The starting design is a 116-residue nanobody set against a 4'-phosphopantetheinyl transferase domain-containing protein from Saccharomycetales.

Target sequence: MTNHIILGIGTDLIRLSRFTKIIQKNGLSSNYISKFSKRILNEKFELIKFDNFKQKNDINMCSKILTSSWSSKEALFKTLDLKDQKLFNFNQWYKINDINGKPIINNLDYIQSYPNEQFLLTLSDDGDYLTSIVLRIKKV

Starting nanobody: QLQLVESGGGLVQAGGSLRLSCTASGSTIAMGWFRQGPGKEREFVAYINLKGGKKYYADSVKGRFTISRDNAKNTLYLQMNSLKSEDTAVYYCAALPEDSPDSLVWGKGTRVTVSS

A model of the two together, with the target as the first chain:
């Protein structure tokens, strides 16, 4: 029988239009958006997808990728202990889907340091609003 | 839509080698391997960015595993050398679809068992 304890919970509520406006103001192909996306998005799993849609000039998909990644990482950040919050870098964390299509959030270095912890993630959107909830648990 | 089929798993003695394959049914922009050992969570192994060929490896496999792609066959390979008992796991192929909003799509996995 496996027991888990809850180490933290975090949430974030954000508007998709916030990132759409940032993209439109600066231009999708601008140096600003290139630097902005690299700071937020994980190189392996998120940035490559963002850049693929950027090459297609798909502002809406680029905005959705930024918004969902940012919101889930804000929610995740709120679950971390203070020492790990001080070390936080958005682009070291990634949001992917598991084999059942459910979203998960992870960091390769973090899990190496805390192999019995995991993060549960859910997102919901309605119109311009997106919310993320993250639960940090530890297997005991 | 996108489907991934792994093969090449099996039983091998420590110090031995295996090559895993993963064939994709459609266009991808990146592909890689994760693994899940007994009682463990799924962990990253190796990944290749198909737009620039950049390769990434977990520290635990660097120098022993090599990821590569045959573009003509739409097939990803993982060459695993100097295998250790700690490498025993189900190995899952994963890919980023080119034209889909989905993040990673997963294969069903292939089992690798490294005996002492």
């Amino acid at each position: 029988m496996t027991n888990h304890i809850i180490l933290g919970i975090g949430t974030d509520l954000i508007r998709l239009s916030r990132f759409t406006k940032i993209i439109q103001k600066n231009g999708l192909s601008s140096n600003y958006i290139s630097k902005f996306s690299k700071r937020i998005l994980n190189e392996k799993f998120e940035l490559i997808k963002f850049d693929n849609f950027k090459q297609k000039n798909d502002i809406n998909m680029c905005s959705k990728i930024l918004t969902s990644s940012w919101s889930s990482k804000e929610a995740l950040f709120k679950t971390l202990d203070l020492k790990d919050q001080k070390l936080f870098n958005f682009n070291q964390w990634y949001k992917i889907n598991d084999i059942n299509g459910k979203p998960i959030i992870n960091n390769l270095d973090y899990i190496q340091s805390y192999p019995n912890e995991q993060f549960l993630l859910t997102l919901s959107d309605d119109g311009d609003y997106l919310t993320s909830i993250v639960l940090r648990i530890k297997k005991v | 839509q996108l489907q991934l089929v792994e093969s090449g798993g099996g039983l091998v003695q420590a110090g031995g080698s295996l090559r895993l394959s993963c064939t994709a049914s459609g266009s991808t922009i990146a592909m890689g391997w994760f693994r899940q050992g007994p009682g463990k969570e799924r962990e990253f192994v190796a990944y290749i960015n198909l737009k620039g060929g950049k390769k990434y490896y977990a520290d635990s496999v660097k120098g022993r595993f090599t990821i590569s792609r045959d573009n003509a066959k739409n097939t990803l390979y993982l060459q695993m050398n100097s295998l250790k008992s700690e490498d025993t796991a189900v190995y899952y192929c994963a890919a980023l679809p080119e034209d889909s909003p989905d993040s990673l799509v997963w294969g069903k996995g292939t089992r690798v068992t490294v005996s002492s």

Residues are numbered sequentially along each chain, not by an antibody scheme. Nothing here is measured in a laboratory: structures are computed, and each effect is judged from the modelled interface.

The nanobody's Phe34, Phe44, Tyr47, Lys54 and Tyr56 gather around a target loop formed by Glu43, Lys44 and Phe45. Its Ile29 rests on Ile48, Lys49 and Asn52 of the target helix that follows. Its third binding loop, CDR3, runs from that helix toward a target strand bearing Ile96 and Asn97.

## Tyr47 to Pro

Replacing the binder's Tyr47 with Pro brings a large predicted loss. This framework tyrosine lies against target Lys44 and Phe45 and hydrogen-bonds to the Lys44 backbone. With proline, the nanobody cannot be placed reliably, probably because the broad ring covering the loop is gone.

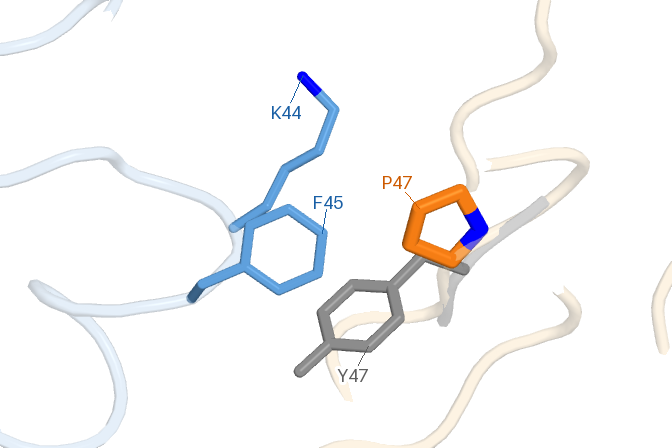
Tyr47 to Pro, overlaid on the earlier pose, with the old side chain gray, the new one orange and target Lys44 and Phe45 blue. Only one of the repeated predictions is pictured each time, with dashes for its possible hydrogen bonds; only those that persist from model to model count as bonds in the text.

## Tyr47 to Lys

Tyr47 to Lys also ranks far lower than the starting design, and again the binding arrangement is uncertain. Lysine is long and can donate hydrogen bonds, but has no flat face. Both replacements thus suggest a need for the aromatic ring, and Tyr47 stays.

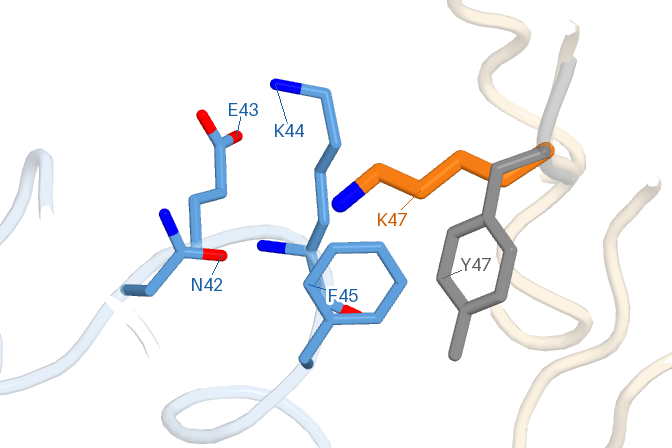
Tyr47 to Lys, overlaid on the earlier pose beside target Asn42, Glu43, Lys44 and Phe45.

## Pro101 to Asp

In CDR3, Pro101 to Asp is predicted to improve binding and gives the best design so far. Aspartate keeps proline's contact with target Met61 and adds a hydrogen bond from its backbone to target Lys49. Removing the proline ring may let the loop settle more comfortably, and a negative charge may suit this lysine-rich surface.

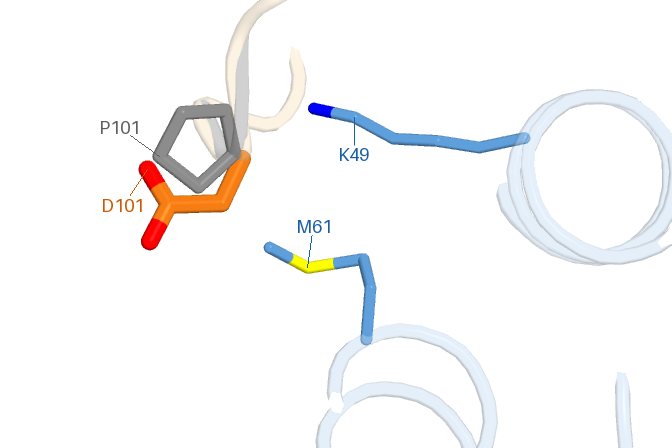
Pro101 to Asp, with target Lys49 and Met61.

## Leu96 to Phe

The binder's Leu96 to Phe is predicted to be tolerated, ranking level with the Asp101 design, and is not kept. Leucine touches target Phe45, while phenylalanine also reaches Ile48 and Lys49. However, binder Ser103 leaves target Ile96 and binder Leu104 leaves Phe45, so the larger ring appears merely to redistribute the packing.

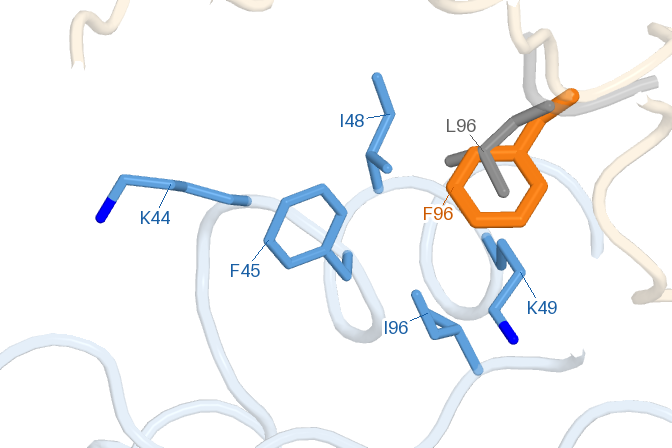
Leu96 to Phe among target Lys44, Phe45, Ile48, Lys49 and Ile96.

## Lys51 to Gln

Changing Lys51 to Gln in the nanobody's second binding loop leaves the ranking about the same, so lysine remains. Where lysine only grazes target Asn52, glutamine hydrogen-bonds to it. Binder Glu98 gains a salt bridge to target Lys56, but binder Asp101 loses its backbone bond to Lys49. These polar exchanges may cancel.

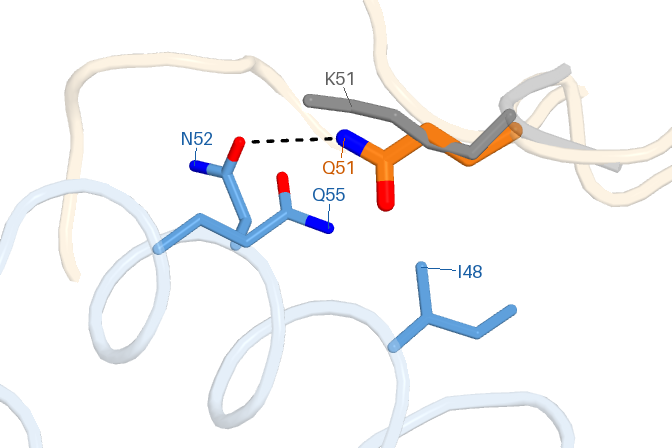
Lys51 to Gln near target Ile48, Asn52 and Gln55.

## Ile29 to Arg

Ile29 to Arg, in the first binding loop, is predicted to be severely damaging and is dropped. Isoleucine fits against target Ile48, Lys49 and Asn52, whereas the arginine design has no dependable placement. A long, positive side chain plausibly spoils the compact nonpolar contact and is repelled by the helix's lysines.

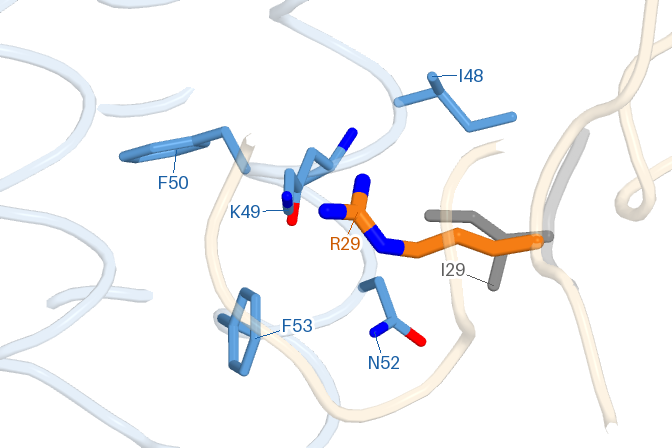
Ile29 to Arg, overlaid on the earlier pose by target Ile48, Lys49, Asn52 and Phe53.

## Asp102 to Met

With Asp102 to Met in CDR3, the design ranks alongside the best so far, and aspartate is retained. The backbone bond to target Lys49 survives, and methionine adds packing against target Lys49 and Ile65. Possibly offsetting this, binder Tyr92, Ser103 and Leu104 lose touch with target Ile99, Ile96 and Phe45, respectively.

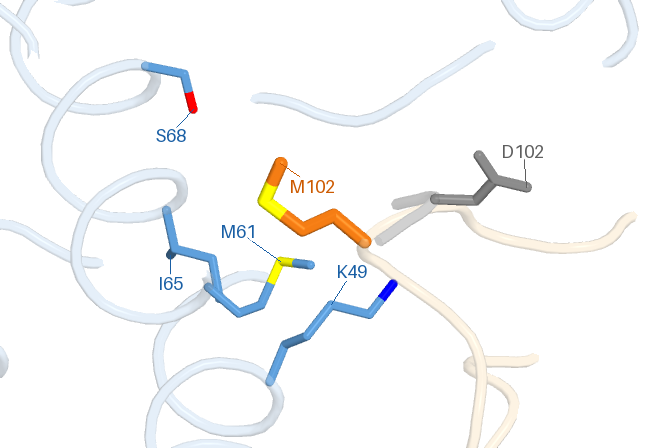
Asp102 to Met, with target Lys49, Met61, Ile65 and Ser68.

## Tyr56 to Trp

Replacing binder Tyr56 with Trp yields a predicted gain, and Trp56 joins Asp101 in the best design so far. Tryptophan gives up the hydrogen bond to target Glu43, but still covers Glu43 and Lys44 and extends to Ile48. Binder Ala30 and Leu96 also close onto Ile48. Burying this nonpolar helix residue seems to outweigh the lost bond.

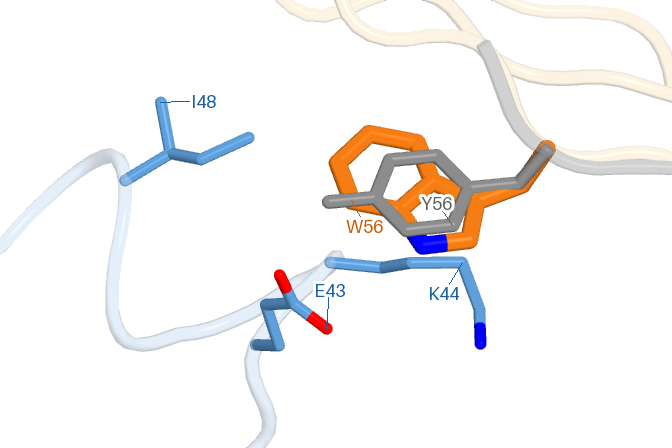
Tyr56 to Trp beside target Glu43, Lys44 and Ile48.

## Asp99 to Asn

Asp99 to Asn in CDR3 is predicted to be neutral relative to the Trp56 design and is not carried forward. The salt bridge to target Lys56 becomes a hydrogen bond, and binder Ser103 gains contact with target Asn97. An uncharged polar partner apparently serves this lysine about as well.

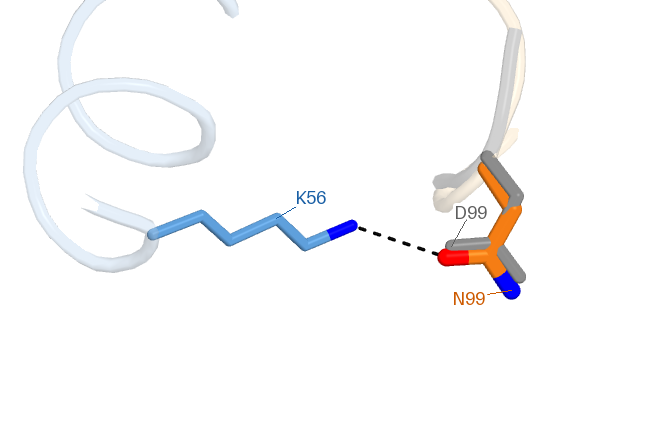
Asp99 to Asn, with target Lys56.

## Leu104 to Tyr

Near the end of CDR3, Leu104 to Tyr ranks lower and is set aside. Leucine rests on target Phe45 and Ile96. Tyrosine keeps both, reaches Lys49 and hydrogen-bonds to the Phe45 backbone, while its own backbone bonds to Asn97. Yet binder Phe44 and Leu96 lose their packing on target Lys44 and Ile48, and binder Asp101 loses its bond to Lys49. The bulkier residue seems to gain at its neighbours' expense.

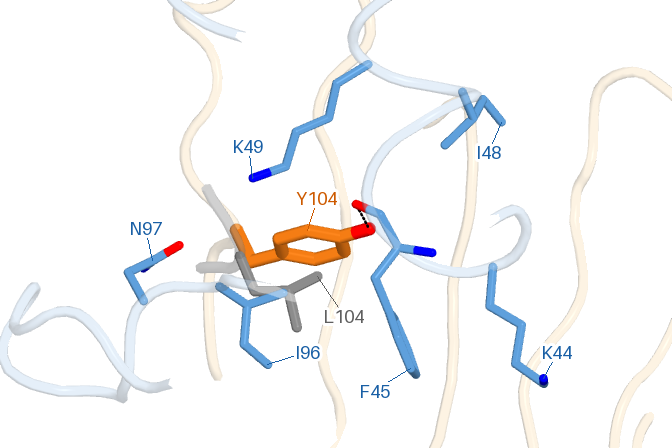
Leu104 to Tyr among target Phe45, Lys49, Ile96 and Asn97.

## Ser103 to Gly

The binder's Ser103 to Gly is expected to help, and enters the best design so far with Asp101 and Trp56. Serine lies against target Ile96, whereas glycine only brushes Lys49 and Asn97, and binder Phe34 now meets Ile96. Glycine's small size and flexibility may let the framework approach the strand.

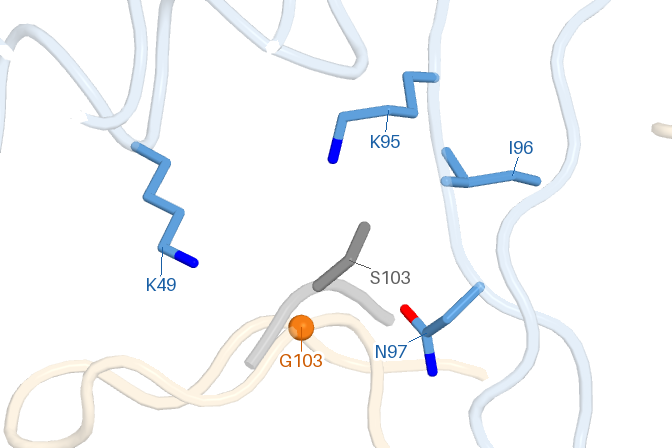
Ser103 to Gly near target Lys49, Lys95, Ile96 and Asn97.

## Trp56 to Ala

Trimming binder Trp56 to Ala ranks far below the Gly103 design. Alanine still touches target Lys44 but cannot reach Glu43 or Ile48. This supports the idea that the position needs a broad surface spanning loop and helix.

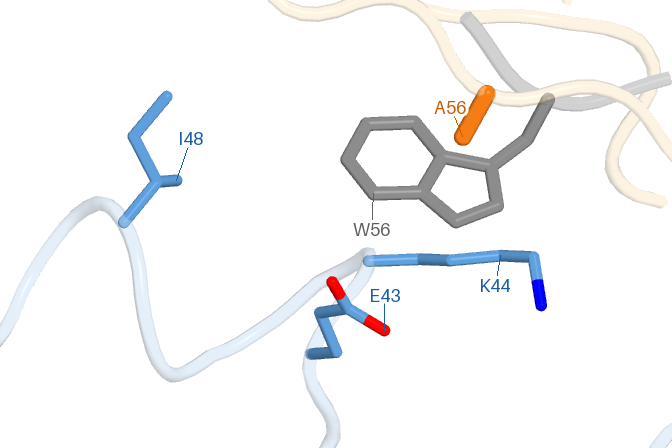
Trp56 to Ala, with target Glu43, Lys44 and Ile48.

## Trp56 to Gln

Trp56 to Gln is predicted to impair binding greatly, so tryptophan stays. A hydrogen bond to target Lys44 takes the place of the ring's packing. Elsewhere, binder Ile29, Tyr47 and Tyr92 gain contacts, while Ala30, Phe34 and Phe44 lose theirs with target Ile48, Ile96 and Phe45, respectively. A flexible polar chain appears a poor substitute for an aromatic face.

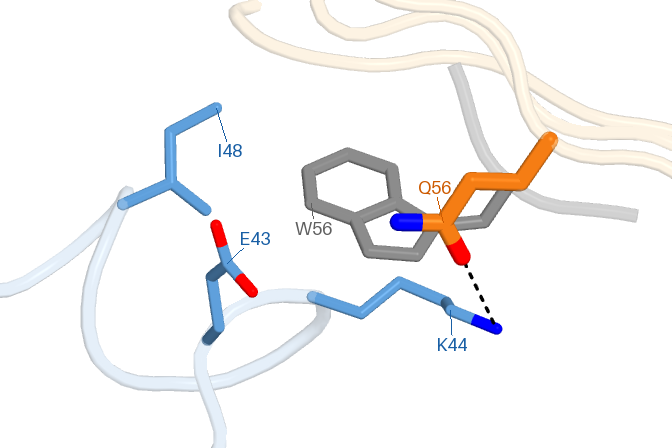
Trp56 to Gln beside target Glu43, Lys44 and Ile48.

## Leu104 to Pro

Leu104 to Pro in the binder is expected to hurt and is not adopted. Proline still touches target Ile96 but lacks the backbone hydrogen bond that leucine now makes to Asn97. Binder Gly103 bonds to Asn97 instead, and binder Asp101 pairs with target Lys64. Meanwhile, binder Phe34 leaves Ile96 and binder Asp102 loses its bond to target Lys49. Proline's rigid ring and missing amide hydrogen probably reshape the loop unfavourably.

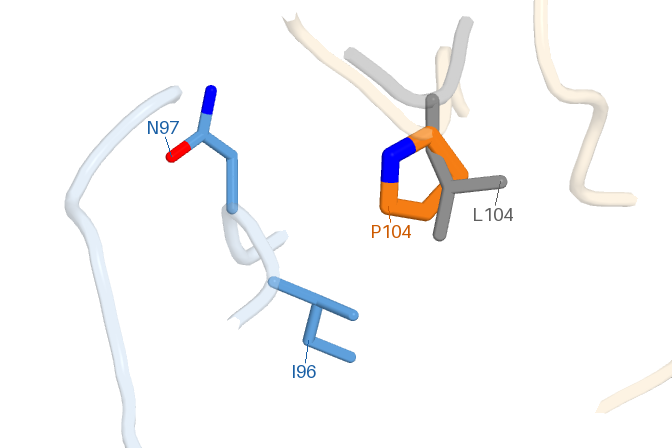
Leu104 to Pro, with target Ile96 and Asn97.

## Lys51 to Leu

A predicted loss follows from changing binder Lys51 to Leu, and lysine is kept. In the best design so far it hydrogen-bonds to target Gln55, while leucine finds no lasting partner. Since glutamine is tolerated in an earlier design, hydrogen bonding may matter more here than charge.

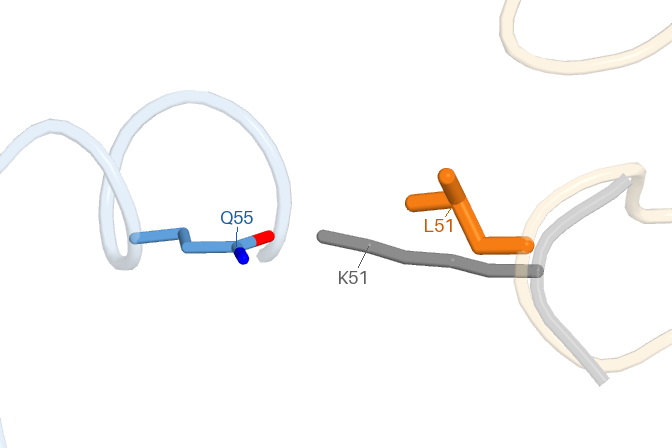
Lys51 to Leu, with target Gln55.

## Asp99 to Glu

Lengthening binder Asp99 to Glu makes no appreciable difference to the ranking, and aspartate stays. Either acid forms the salt bridge with target Lys56, whose flexible side chain presumably accommodates the extra length.

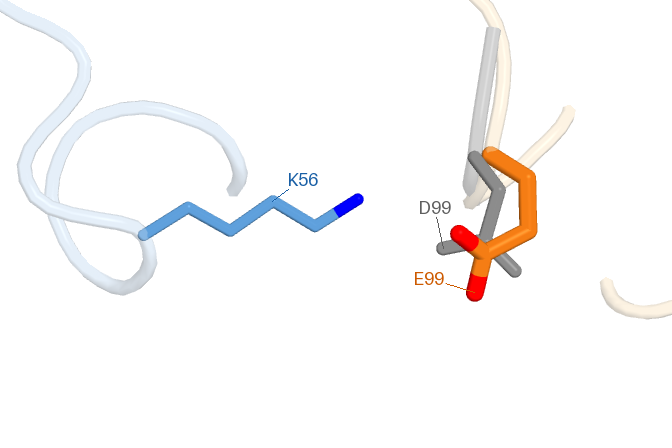
Asp99 to Glu beside target Lys56.

## Asn49 to Trp

The binder's Asn49 to Trp ranks lower and is discarded. Asparagine touches target Ile48. Tryptophan does too, adding contact with Glu43 and a hydrogen bond to the Lys44 backbone, but binder Ala30 and Trp56 both lose Ile48. A second large ring probably crowds a site that is already well filled.

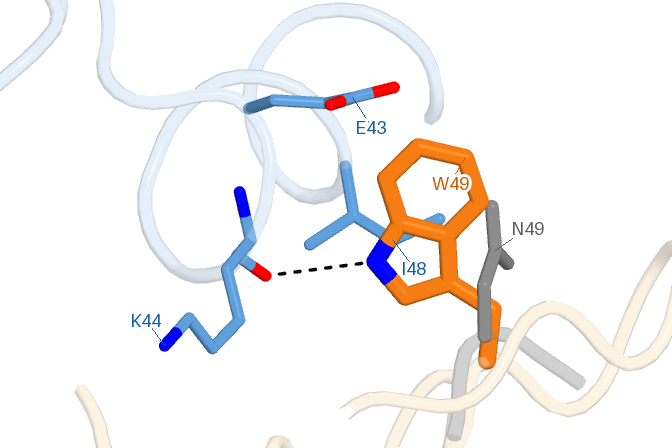
Asn49 to Trp near target Glu43, Lys44 and Ile48.

## The resulting design

The best design overall combines Tyr56 to Trp, Pro101 to Asp and Ser103 to Gly. It ranks far higher than the start, and its interface is predicted with confidence.

Final nanobody: QLQLVESGGGLVQAGGSLRLSCTASGSTIAMGWFRQGPGKEREFVAYINLKGGKKWYADSVKGRFTISRDNAKNTLYLQMNSLKSEDTAVYYCAALPEDSDDGLVWGKGTRVTVSS

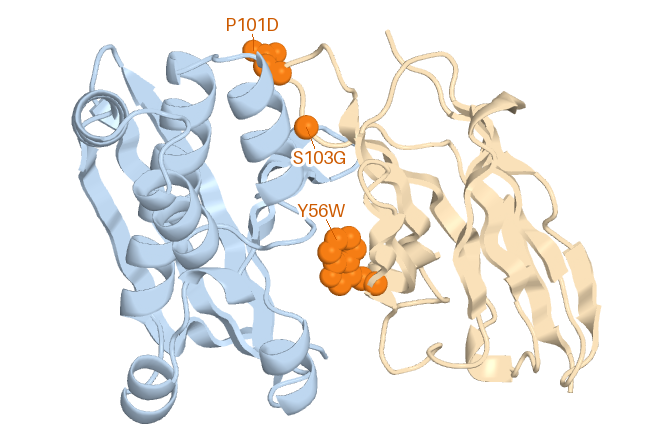
The whole final complex, with the target pale blue, the binder pale orange and side chains that differ from the start as orange spheres.

## What the target favours

Over the target's Glu43 to Phe45 loop and neighbouring Ile48, the predictions favour aromatic and compact nonpolar side chains. The binder's Tyr47, Trp56 and Ile29 appear to carry this region, since every tested replacement of those residues brings a large predicted loss.

In CDR3, which bonds through its backbone to target Lys49 and Asn97, they favour Asp at 101, Gly at 103 and a moderately sized Leu at 104. Binder position 51 does best with a hydrogen-bonding side chain, and position 99 accepts Asp, Glu or Asn opposite target Lys56.

The predictions argue against proline at binder positions 47, 101 and 104, Arg at 29, Lys at 47, and Ala or Gln at 56. They also disfavour Trp at 49 and Tyr at 104, where added bulk makes new contacts while neighbouring residues lose theirs.